Side-chain replacements in a nanobody against a PqqD family protein

The target is a PqqD family protein from Pseudoclavibacter: MSGRMSDADIYTLSPTCSFEQEGEGVVVFDAGGGTYWRGNATARRVLELTVHGCTRGDAVERLEREYGHSPGMRDDVRDLLAVLIRARIAKRNA

The starting nanobody, numbered sequentially along its chain, is: QVQLQESGGGLVQAGGSLRLSCTTSGFTLSSYSLSWFRQAPGEEREFVGAIFGSDGSTDYADSVKGRFTISRDNAKNTFYLQMNSLKTEDTAVYYCAAQKSSLVLFRMDDIYDYWGQGTQVTVSS

A model of the two together, with the target as the first chain:
Amino acid sequence: MSGRMSDADIYTLSPTCSFEQEGEGVVVFDAGGGTYWRGNATARRVLELTVHGCTRGDAVERLEREYGHSPGMRDDVRDLLAVLIRARIAKRNA
Amino acid sequence: QVQLQESGGGLVQAGGSLRLSCTTSGFTLSSYSLSWFRQAPGEEREFVGAIFGSDGSTDYADSVKGRFTISRDNAKNTFYLQMNSLKTEDTAVYYCAAQKSSLVLFRMDDIYDYWGQGTQVTVSS
Repeated sequence: MSGRMSDADIYTLSPTCSFEQEGEGVVVFDAGGGTYWRGNATARRVLELTVHGCTRGDAVERLEREYGHSPGMRDDVRDLLAVLIRARIAKRNA
Repeated sequence: QVQLQESGGGLVQAGGSLRLSCTTSGFTLSSYSLSWFRQAPGEEREFVGAIFGSDGSTDYADSVKGRFTISRDNAKNTFYLQMNSLKTEDTAVYYCAAQKSSLVLFRMDDIYDYWGQGTQVTVSS
């Protein structure tokens, strides 16, 4: 119940984070912590959409348009966004 | 229910090799990102390396690059840490950990939801 992801929530890249493409994927840097994270091509694309803000539904729709329908994509995006919030790479603005 | 259990630790001489196993249950390996961490007495827990659930690519701490290799066997629900050219500085309790998203790897231990109990590796001179 508490902390449940809503389709109306908007996810935006944290102002303390930056990222660079690495191959098809991405490396994320957090200026505050001095640590970094790696993501694959799907994670990179979702991060790019968070630069100006996106909902989970927007991200899934965009990924399906670009890569075609994939069973489990909504769940993968949900899990990714949740972990990005927990890691403070993204912020959730309802 | 997600469970992880390390095995394969022990005593080995410097320059030797050892393979650790992390046996998992309650999830599909390809749906999670998996990492090895280690902790020496009196030290903070340290990232060793990780493997993407999605495509099996890996990332390693600089201190172990070229010496350690992570691999997995999805059919056995097990992933491995092959440690070669061991040094006394590698002495630690080694932990495997999992976090739910196969799309990212993290070097920070507080992101990981599930942990094994640890296995001791001791490298003697």

All structures and effects on binding here are computed predictions, not measurements.

What happens with glycine in place of the nanobody's Asp55, in CDR2, and proline in place of Leu103, in CDR3? The pair is predicted to be strongly deleterious, so the starting design remains the incumbent, the best so far. Asp55 has no stable partner, but Leu103 touches target Thr42 and Leu80 and forms a backbone hydrogen bond with target Asn40. Proline restricts the backbone and may distort this stretch, though the variant cannot be placed reliably on the target.

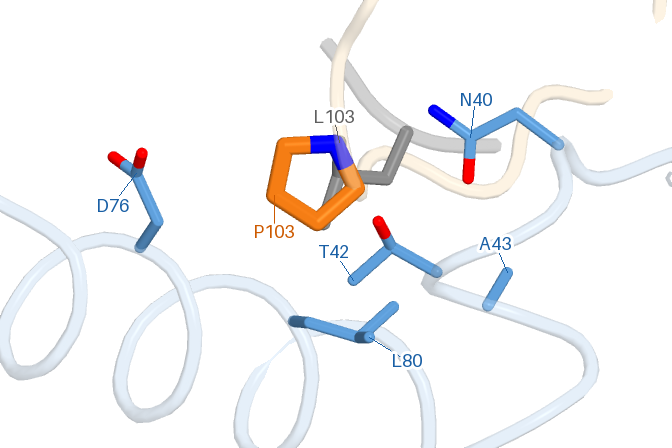
Proline in place of Leu103 near target Asn40, Thr42 and Leu80, with the old side chain gray, the new one orange and target residues blue. In every panel, a dashed line is a polar contact in that particular model; some don't hold up in repeat predictions, and the text doesn't count them.

How about aspartate in place of Ser101 and histidine in place of Leu105, both in CDR3? This trial is predicted to be deleterious. Ser101 grazes target Asp79 and Leu80, while Leu105 pairs its backbone with that of target Arg38. A new acid could repel Asp79, but the resulting complex is too uncertain to confirm that.

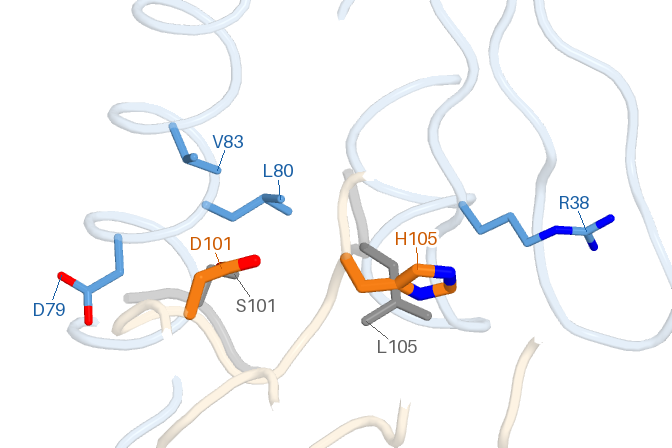
Aspartate in place of Ser101 and histidine in place of Leu105, with target Arg38, Asp79 and Leu80.

What follows from methionine in place of Asp59, in CDR2, and serine in place of Leu105? The predicted effect is deleterious. Methionine still touches target Arg38 but cannot keep aspartate's salt bridge, and Ser105 rests against target Trp37. The nanobody shifts, with backbone bonds to target Asn40 and Arg38 passing from its residues 103 and 105 to 102 and 104, apparently a poorer alignment.

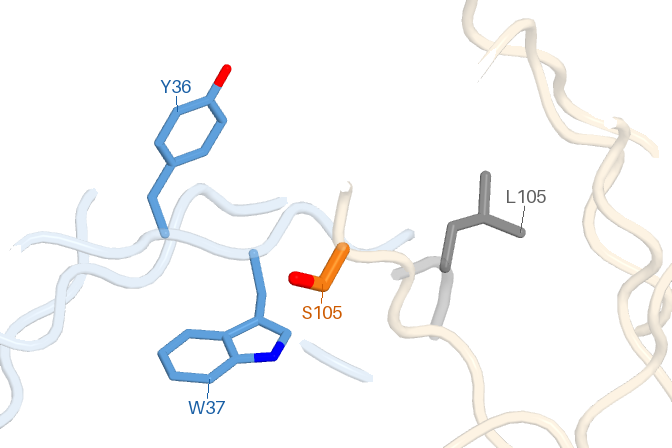
Serine in place of Leu105 near target Tyr36 and Trp37, with the old binder laid onto the new pose.

And alanine in place of Ser101, with serine in place of Met108, also in CDR3? Together they are predicted to be beneficial, and this variant becomes the incumbent. Ala101 settles against target Val83, and the nanobody's Ser102 gains a hydrogen bond to target Asp76. Ser108 gives up most of methionine's contact with target Thr35. A methyl group plausibly suits the nonpolar valine better than a hydroxyl does, though either replacement could be responsible.

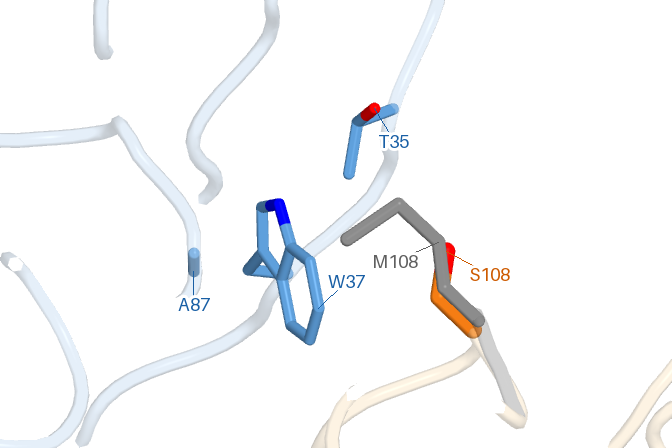
Serine in place of Met108, with target Thr35, Trp37 and Ala87.

What of leucine in place of Gln99, in CDR3, and isoleucine in place of Leu105? These replacements are predicted to be beneficial, and both join Ala101 and Ser108 in the incumbent. Leu99 lies against target Val83, which glutamine only brushes. Ile105 keeps the backbone bond to target Arg38 and adds packing there, while the nanobody's Phe106 reaches target Ala87 and Ile89. Better nonpolar coverage may contribute, as may the preference of beta-branched isoleucine for an extended strand.

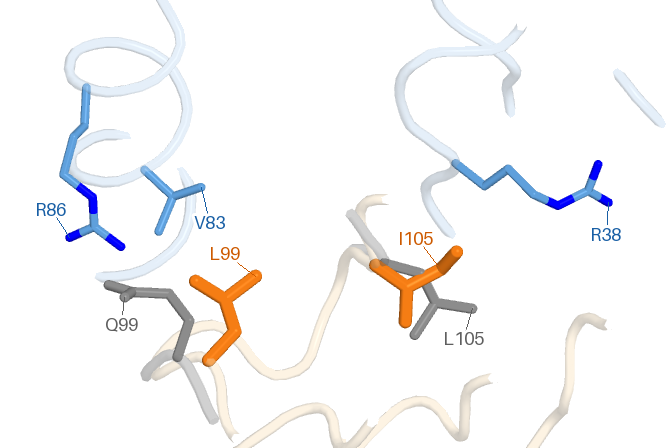
Leucine in place of Gln99 and isoleucine in place of Leu105, with target Arg38, Val83 and Arg86.

How does this incumbent respond to glutamate in place of both Asp59 and Ala101? The combination is predicted to be strongly deleterious. Glu59 preserves the salt bridge to target Arg38. Glu101 still touches target Val83 and bonds to the backbone of target Leu80, but brings negative charge beside target Asp79, whose salt bridge with the nanobody's Lys100 disappears. Repulsion probably outweighs the added contacts.

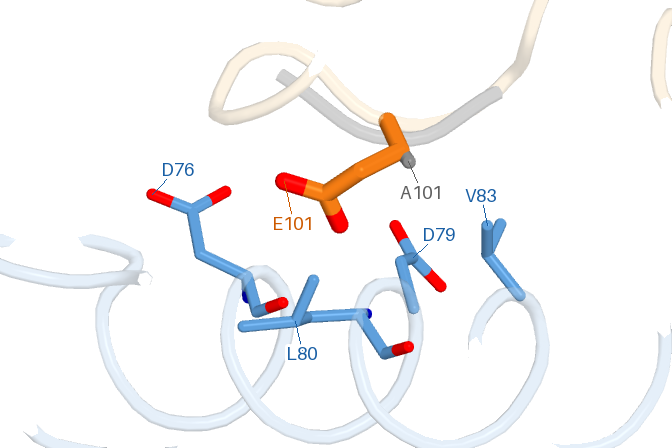
Glutamate in place of Ala101, with target Asp79, Leu80 and Val83.

What does glycine do in place of both Leu103 and Ile111, in CDR3? A strongly deleterious effect is predicted. Gly103 keeps the backbone bond to target Asn40 but loses leucine's packing against target Asn40, Thr42, Asp76 and Leu80. Gly111 lets go of target Arg86 and Ala87. Lost packing and a more flexible loop could both be costly.

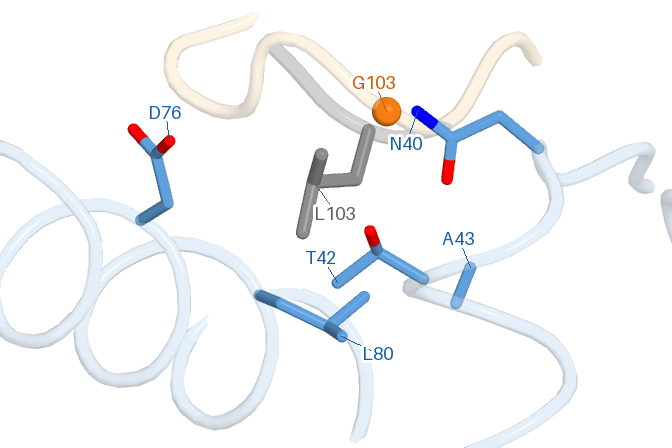
Glycine in place of Leu103, with target Asn40, Thr42, Asp76 and Leu80.

What comes of tyrosine in place of Ser102 and isoleucine in place of Ser108? This pair is predicted to be strongly deleterious. Tyr102 retains a hydrogen bond to target Asp76 and leans on it, while residue 108 only skims target Tyr36 either way. However, the nanobody's Leu103 loses contact with target Asp76 and Leu80, suggesting that the bulky ring displaces its neighbor.

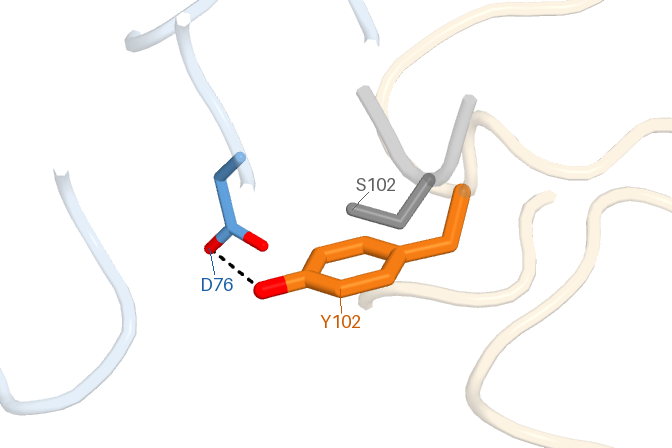
Tyrosine in place of Ser102, beside target Asp76.

How does serine in place of Asp59 fare alongside glycine in place of Ser102? The trial is predicted to be deleterious. The salt bridge to target Arg38 becomes an ordinary hydrogen bond, and Gly102, lacking a hydroxyl, loses the bond to target Asp76. A new contact between the nanobody's Ala101 and target Asp79 seems insufficient compensation.

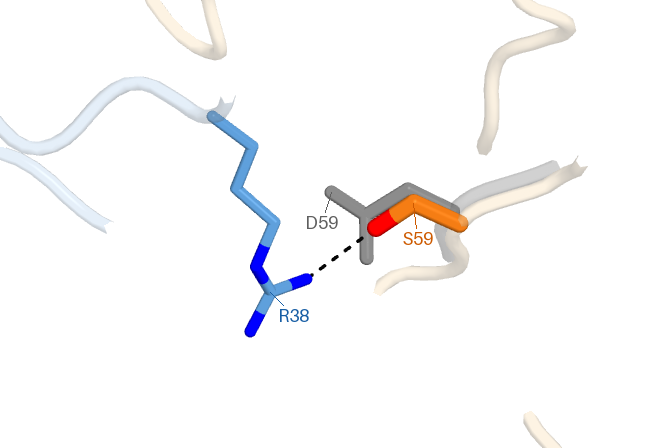
Serine in place of Asp59, beside target Arg38.

What about glutamate in place of Ser102 and tryptophan in place of Leu103? The result is predicted to be deleterious. Trp103 keeps leucine's contacts and extends to target Ala43, Leu63, Met73 and Val77. Glu102, however, trades a hydrogen bond with target Asp76 for a meeting of like charges. That repulsion may cancel any benefit of the ring, but the trial cannot separate the two.

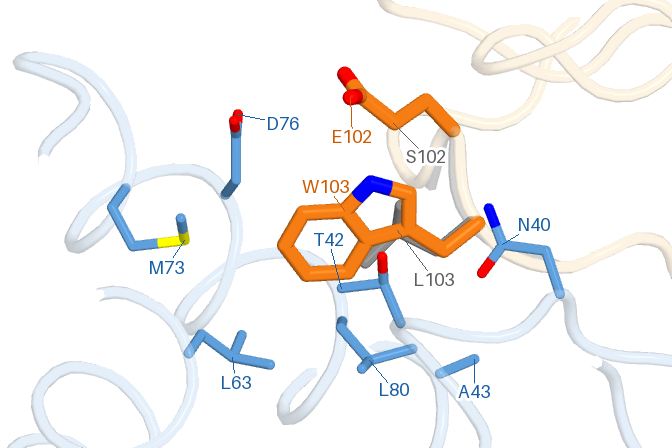
Glutamate in place of Ser102 and tryptophan in place of Leu103, with target Leu63, Met73, Asp76 and Leu80.

And with glutamate in place of both Leu103 and Ile105? These replacements are predicted to be deleterious. Both keep their backbone bonds, and Glu105 lies along target Arg38 without forming a salt bridge. Glu103 loses contact with target Leu80 and carries its charge close to target Asp76, probably a poor match for a patch that is both nonpolar and acidic.

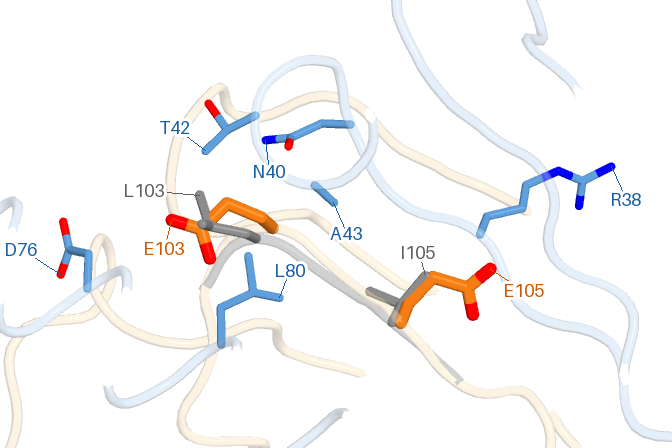
Glutamate in place of Leu103 and Ile105, with target Arg38, Asn40, Asp76 and Leu80.

Where does tyrosine in place of Val104, in CDR3, lead when paired with tryptophan in place of Ile111? The combination is predicted to be deleterious. Tyr104 keeps valine's contacts with target Trp37 and Leu80 and reaches target Val83, but the nanobody's Ala101 leaves that valine and its Lys100 loses the salt bridge to target Asp79. Trp111 still covers target Arg86 and Ala87, without the backbone hydrogen bond to the arginine. The larger rings may crowd the loop.

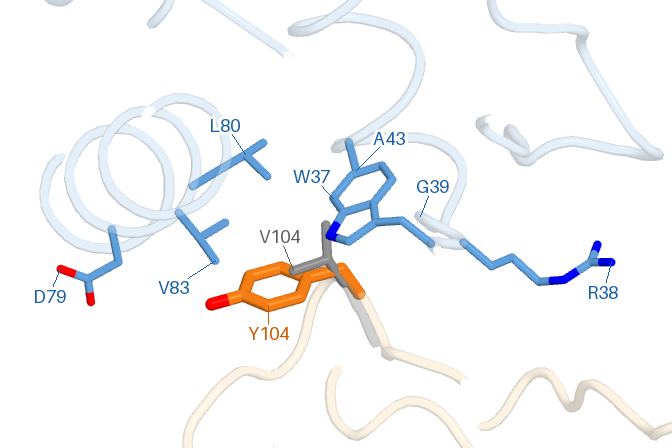
Tyrosine in place of Val104, with target Trp37, Leu80 and Val83.

What is the effect of tyrosine in place of Ile105 and leucine in place of Arg107, in CDR3? It is predicted to be neutral, and the incumbent stays. Backbone bonds to target Arg38 and Tyr36 survive, and tyrosine covers Arg38 as isoleucine does. Leu107 removes a positive charge near that arginine and nestles against Tyr36, but the nanobody's Asp59 loses its salt bridge. Gains and losses may roughly balance.

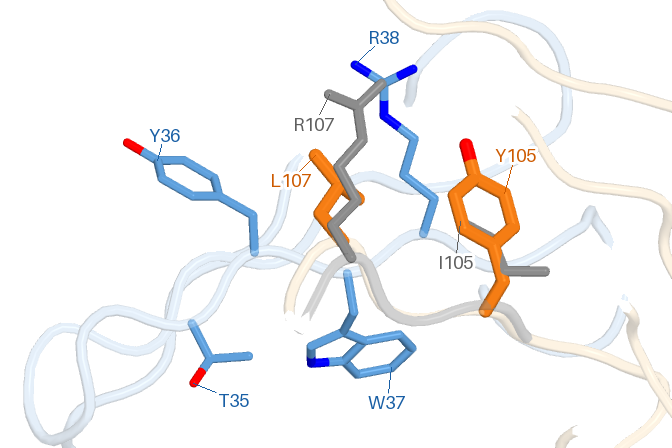
Tyrosine in place of Ile105 and leucine in place of Arg107, with target Tyr36, Trp37 and Arg38.

How does glycine in place of Leu103 behave with leucine in place of Ile105? A strongly deleterious outcome is predicted. The backbone bonds to target Asn40 and Arg38 persist, but Gly103 has no side chain to meet target Thr42, Asp76 and Leu80, and Leu105 loses isoleucine's packing against Arg38. Backbone pairing apparently needs support from the side chains.

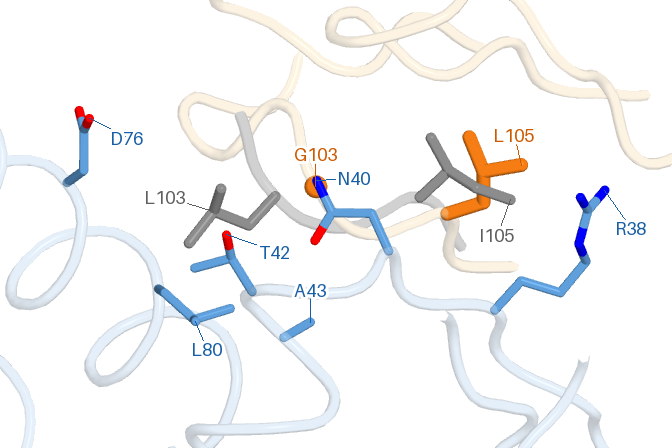
Glycine in place of Leu103 and leucine in place of Ile105, with target Arg38, Asn40, Thr42 and Leu80.

What of asparagine in place of Ala101 and aspartate in place of Ile105? Together they are predicted to be strongly deleterious. Asn101 exchanges contact with target Val83 for contact with target Leu80 and a bond to the backbone of target Asp79. Asp105 keeps only the backbone bond to target Arg38, with no salt bridge to offset the lost packing. These polar side chains seem to fit less well than the nonpolar ones they replace.

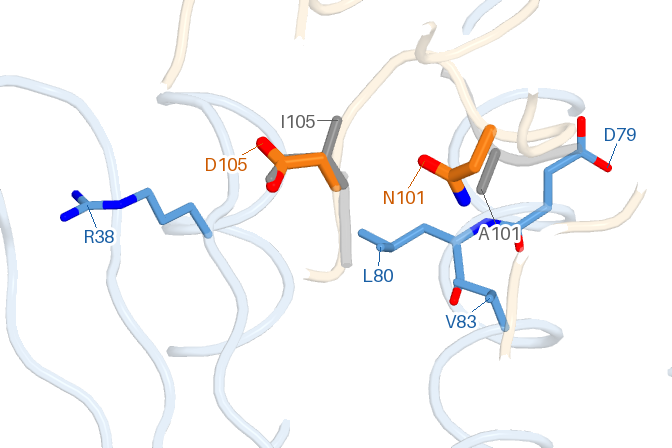
Asparagine in place of Ala101 and aspartate in place of Ile105, with target Arg38, Asp79, Leu80 and Val83.

And lysine in place of Ala101, with tryptophan in place of Ile105? This trial is predicted to be strongly deleterious. Much larger side chains might not fit where alanine meets target Val83 and isoleucine meets target Arg38, but no dependable arrangement of the complex emerges to show the cause.

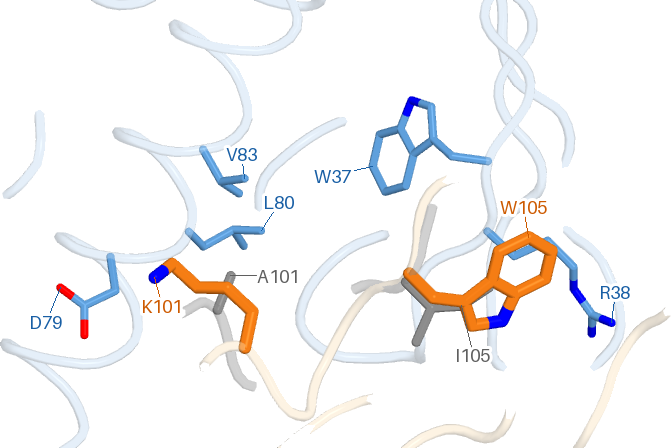
Lysine in place of Ala101 and tryptophan in place of Ile105, with target Arg38, Asp79 and Val83.

What happens with proline in place of Leu103 and phenylalanine in place of Val104? The predicted effect is strongly deleterious. Pro103 retains the backbone bond to target Asn40 but stops touching target Asp76. Phe104 adds target Gly39, Ala43, Leu47 and Leu84 to valine's partners. Yet the nanobody's Ser102 and Arg107 lose their hydrogen bonds to target Asp76 and Tyr36, hinting at a strained loop.

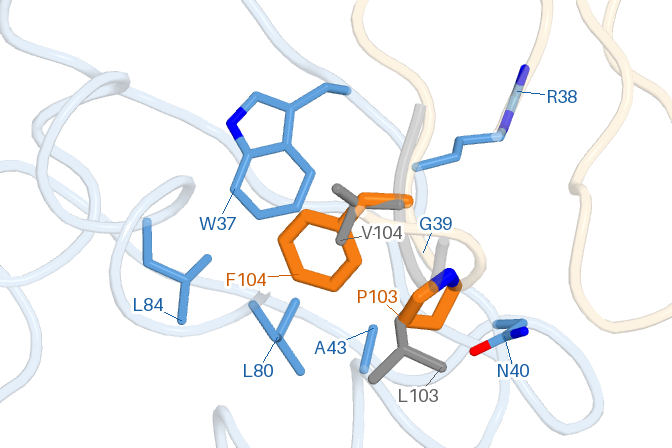
Proline in place of Leu103 and phenylalanine in place of Val104, with target Trp37, Asn40, Leu80 and Leu84.

How about lysine in place of Asp59 and glutamate in place of Ile111? The pair is predicted to be strongly deleterious. Lys59 forms a salt bridge with target Asp79 instead of Arg38, Glu111 loses hold of target Arg86 and Ala87, and the nanobody's Arg107 no longer pairs with target Tyr36. Reversing the charge that faces Arg38 may push the nanobody out of position.

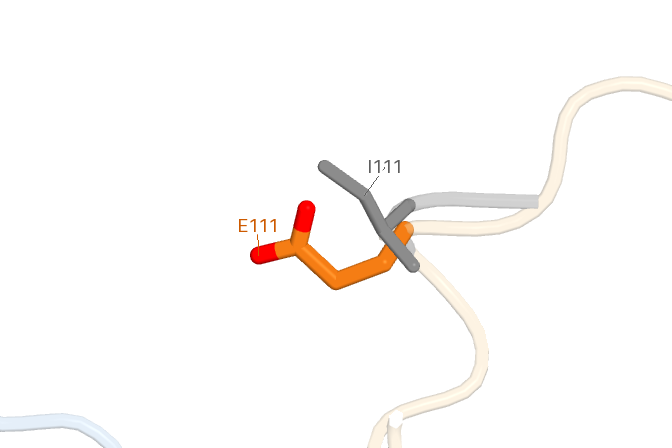
Glutamate in place of Ile111, with the old binder laid onto the new pose and no target residue near enough to draw.

What follows from alanine in place of Leu99 and serine in place of Val104? These replacements are predicted to be strongly deleterious. Leu99 covers target Val83, and Val104 lies against target Trp37 and Leu80. Shrinking both probably sacrifices nonpolar packing, although the variant's placement is too uncertain to tell.

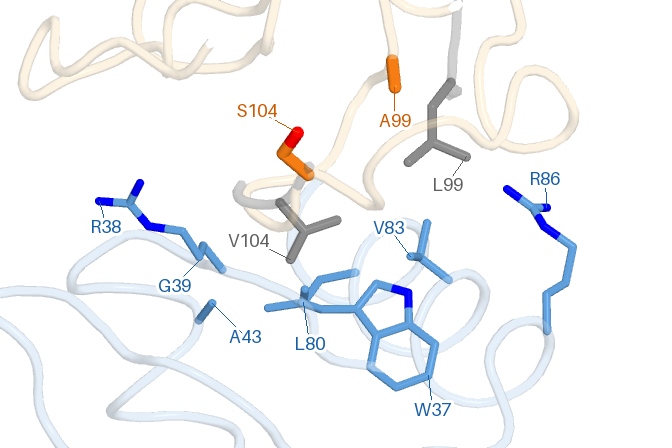
Alanine in place of Leu99 and serine in place of Val104, with target Trp37, Leu80 and Val83.

The best design overall carries Leu99, Ala101, Ile105 and Ser108. It is predicted to be far better than the start, with moderate confidence in its interface, and its sequence is: QVQLQESGGGLVQAGGSLRLSCTTSGFTLSSYSLSWFRQAPGEEREFVGAIFGSDGSTDYADSVKGRFTISRDNAKNTFYLQMNSLKTEDTAVYYCAALKASLVIFRSDDIYDYWGQGTQVTVSS

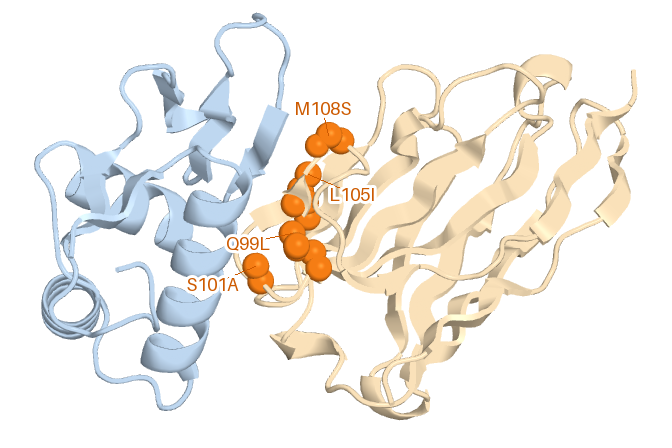
The final complex, with the target pale blue, the nanobody pale orange and the side chains that differ from the start as orange spheres.

What, then, does this target want from a binder? The predictions favor a CDR3 whose backbone at 103, 105 and 107 pairs with target Asn40, Arg38 and Tyr36, supported by nonpolar side chains. Leucine at 99 and a small alanine at 101 meet target Val83, Leu103 and Val104 cover target Leu80, and Ile105 lies along target Arg38, where tyrosine also seems tolerated alongside Leu107. The nanobody's Phe106 and Ile111 extend this surface over target Trp37, Arg86, Ala87 and Ile89. Around it, the favored polar pairs join nanobody Asp59, Lys100, Ser102 and Asp113 to target Arg38, Asp79, Asp76 and Arg86, respectively.

With the caution that every replacement is tested in a pair, the predictions disfavor acids at 101 to 103 near the target's aspartates, glycine or proline at 103, bulky side chains at 101, 102 or 104, removal of the acid at 59, and loss of nonpolar packing at 99, 104, 105 or 111.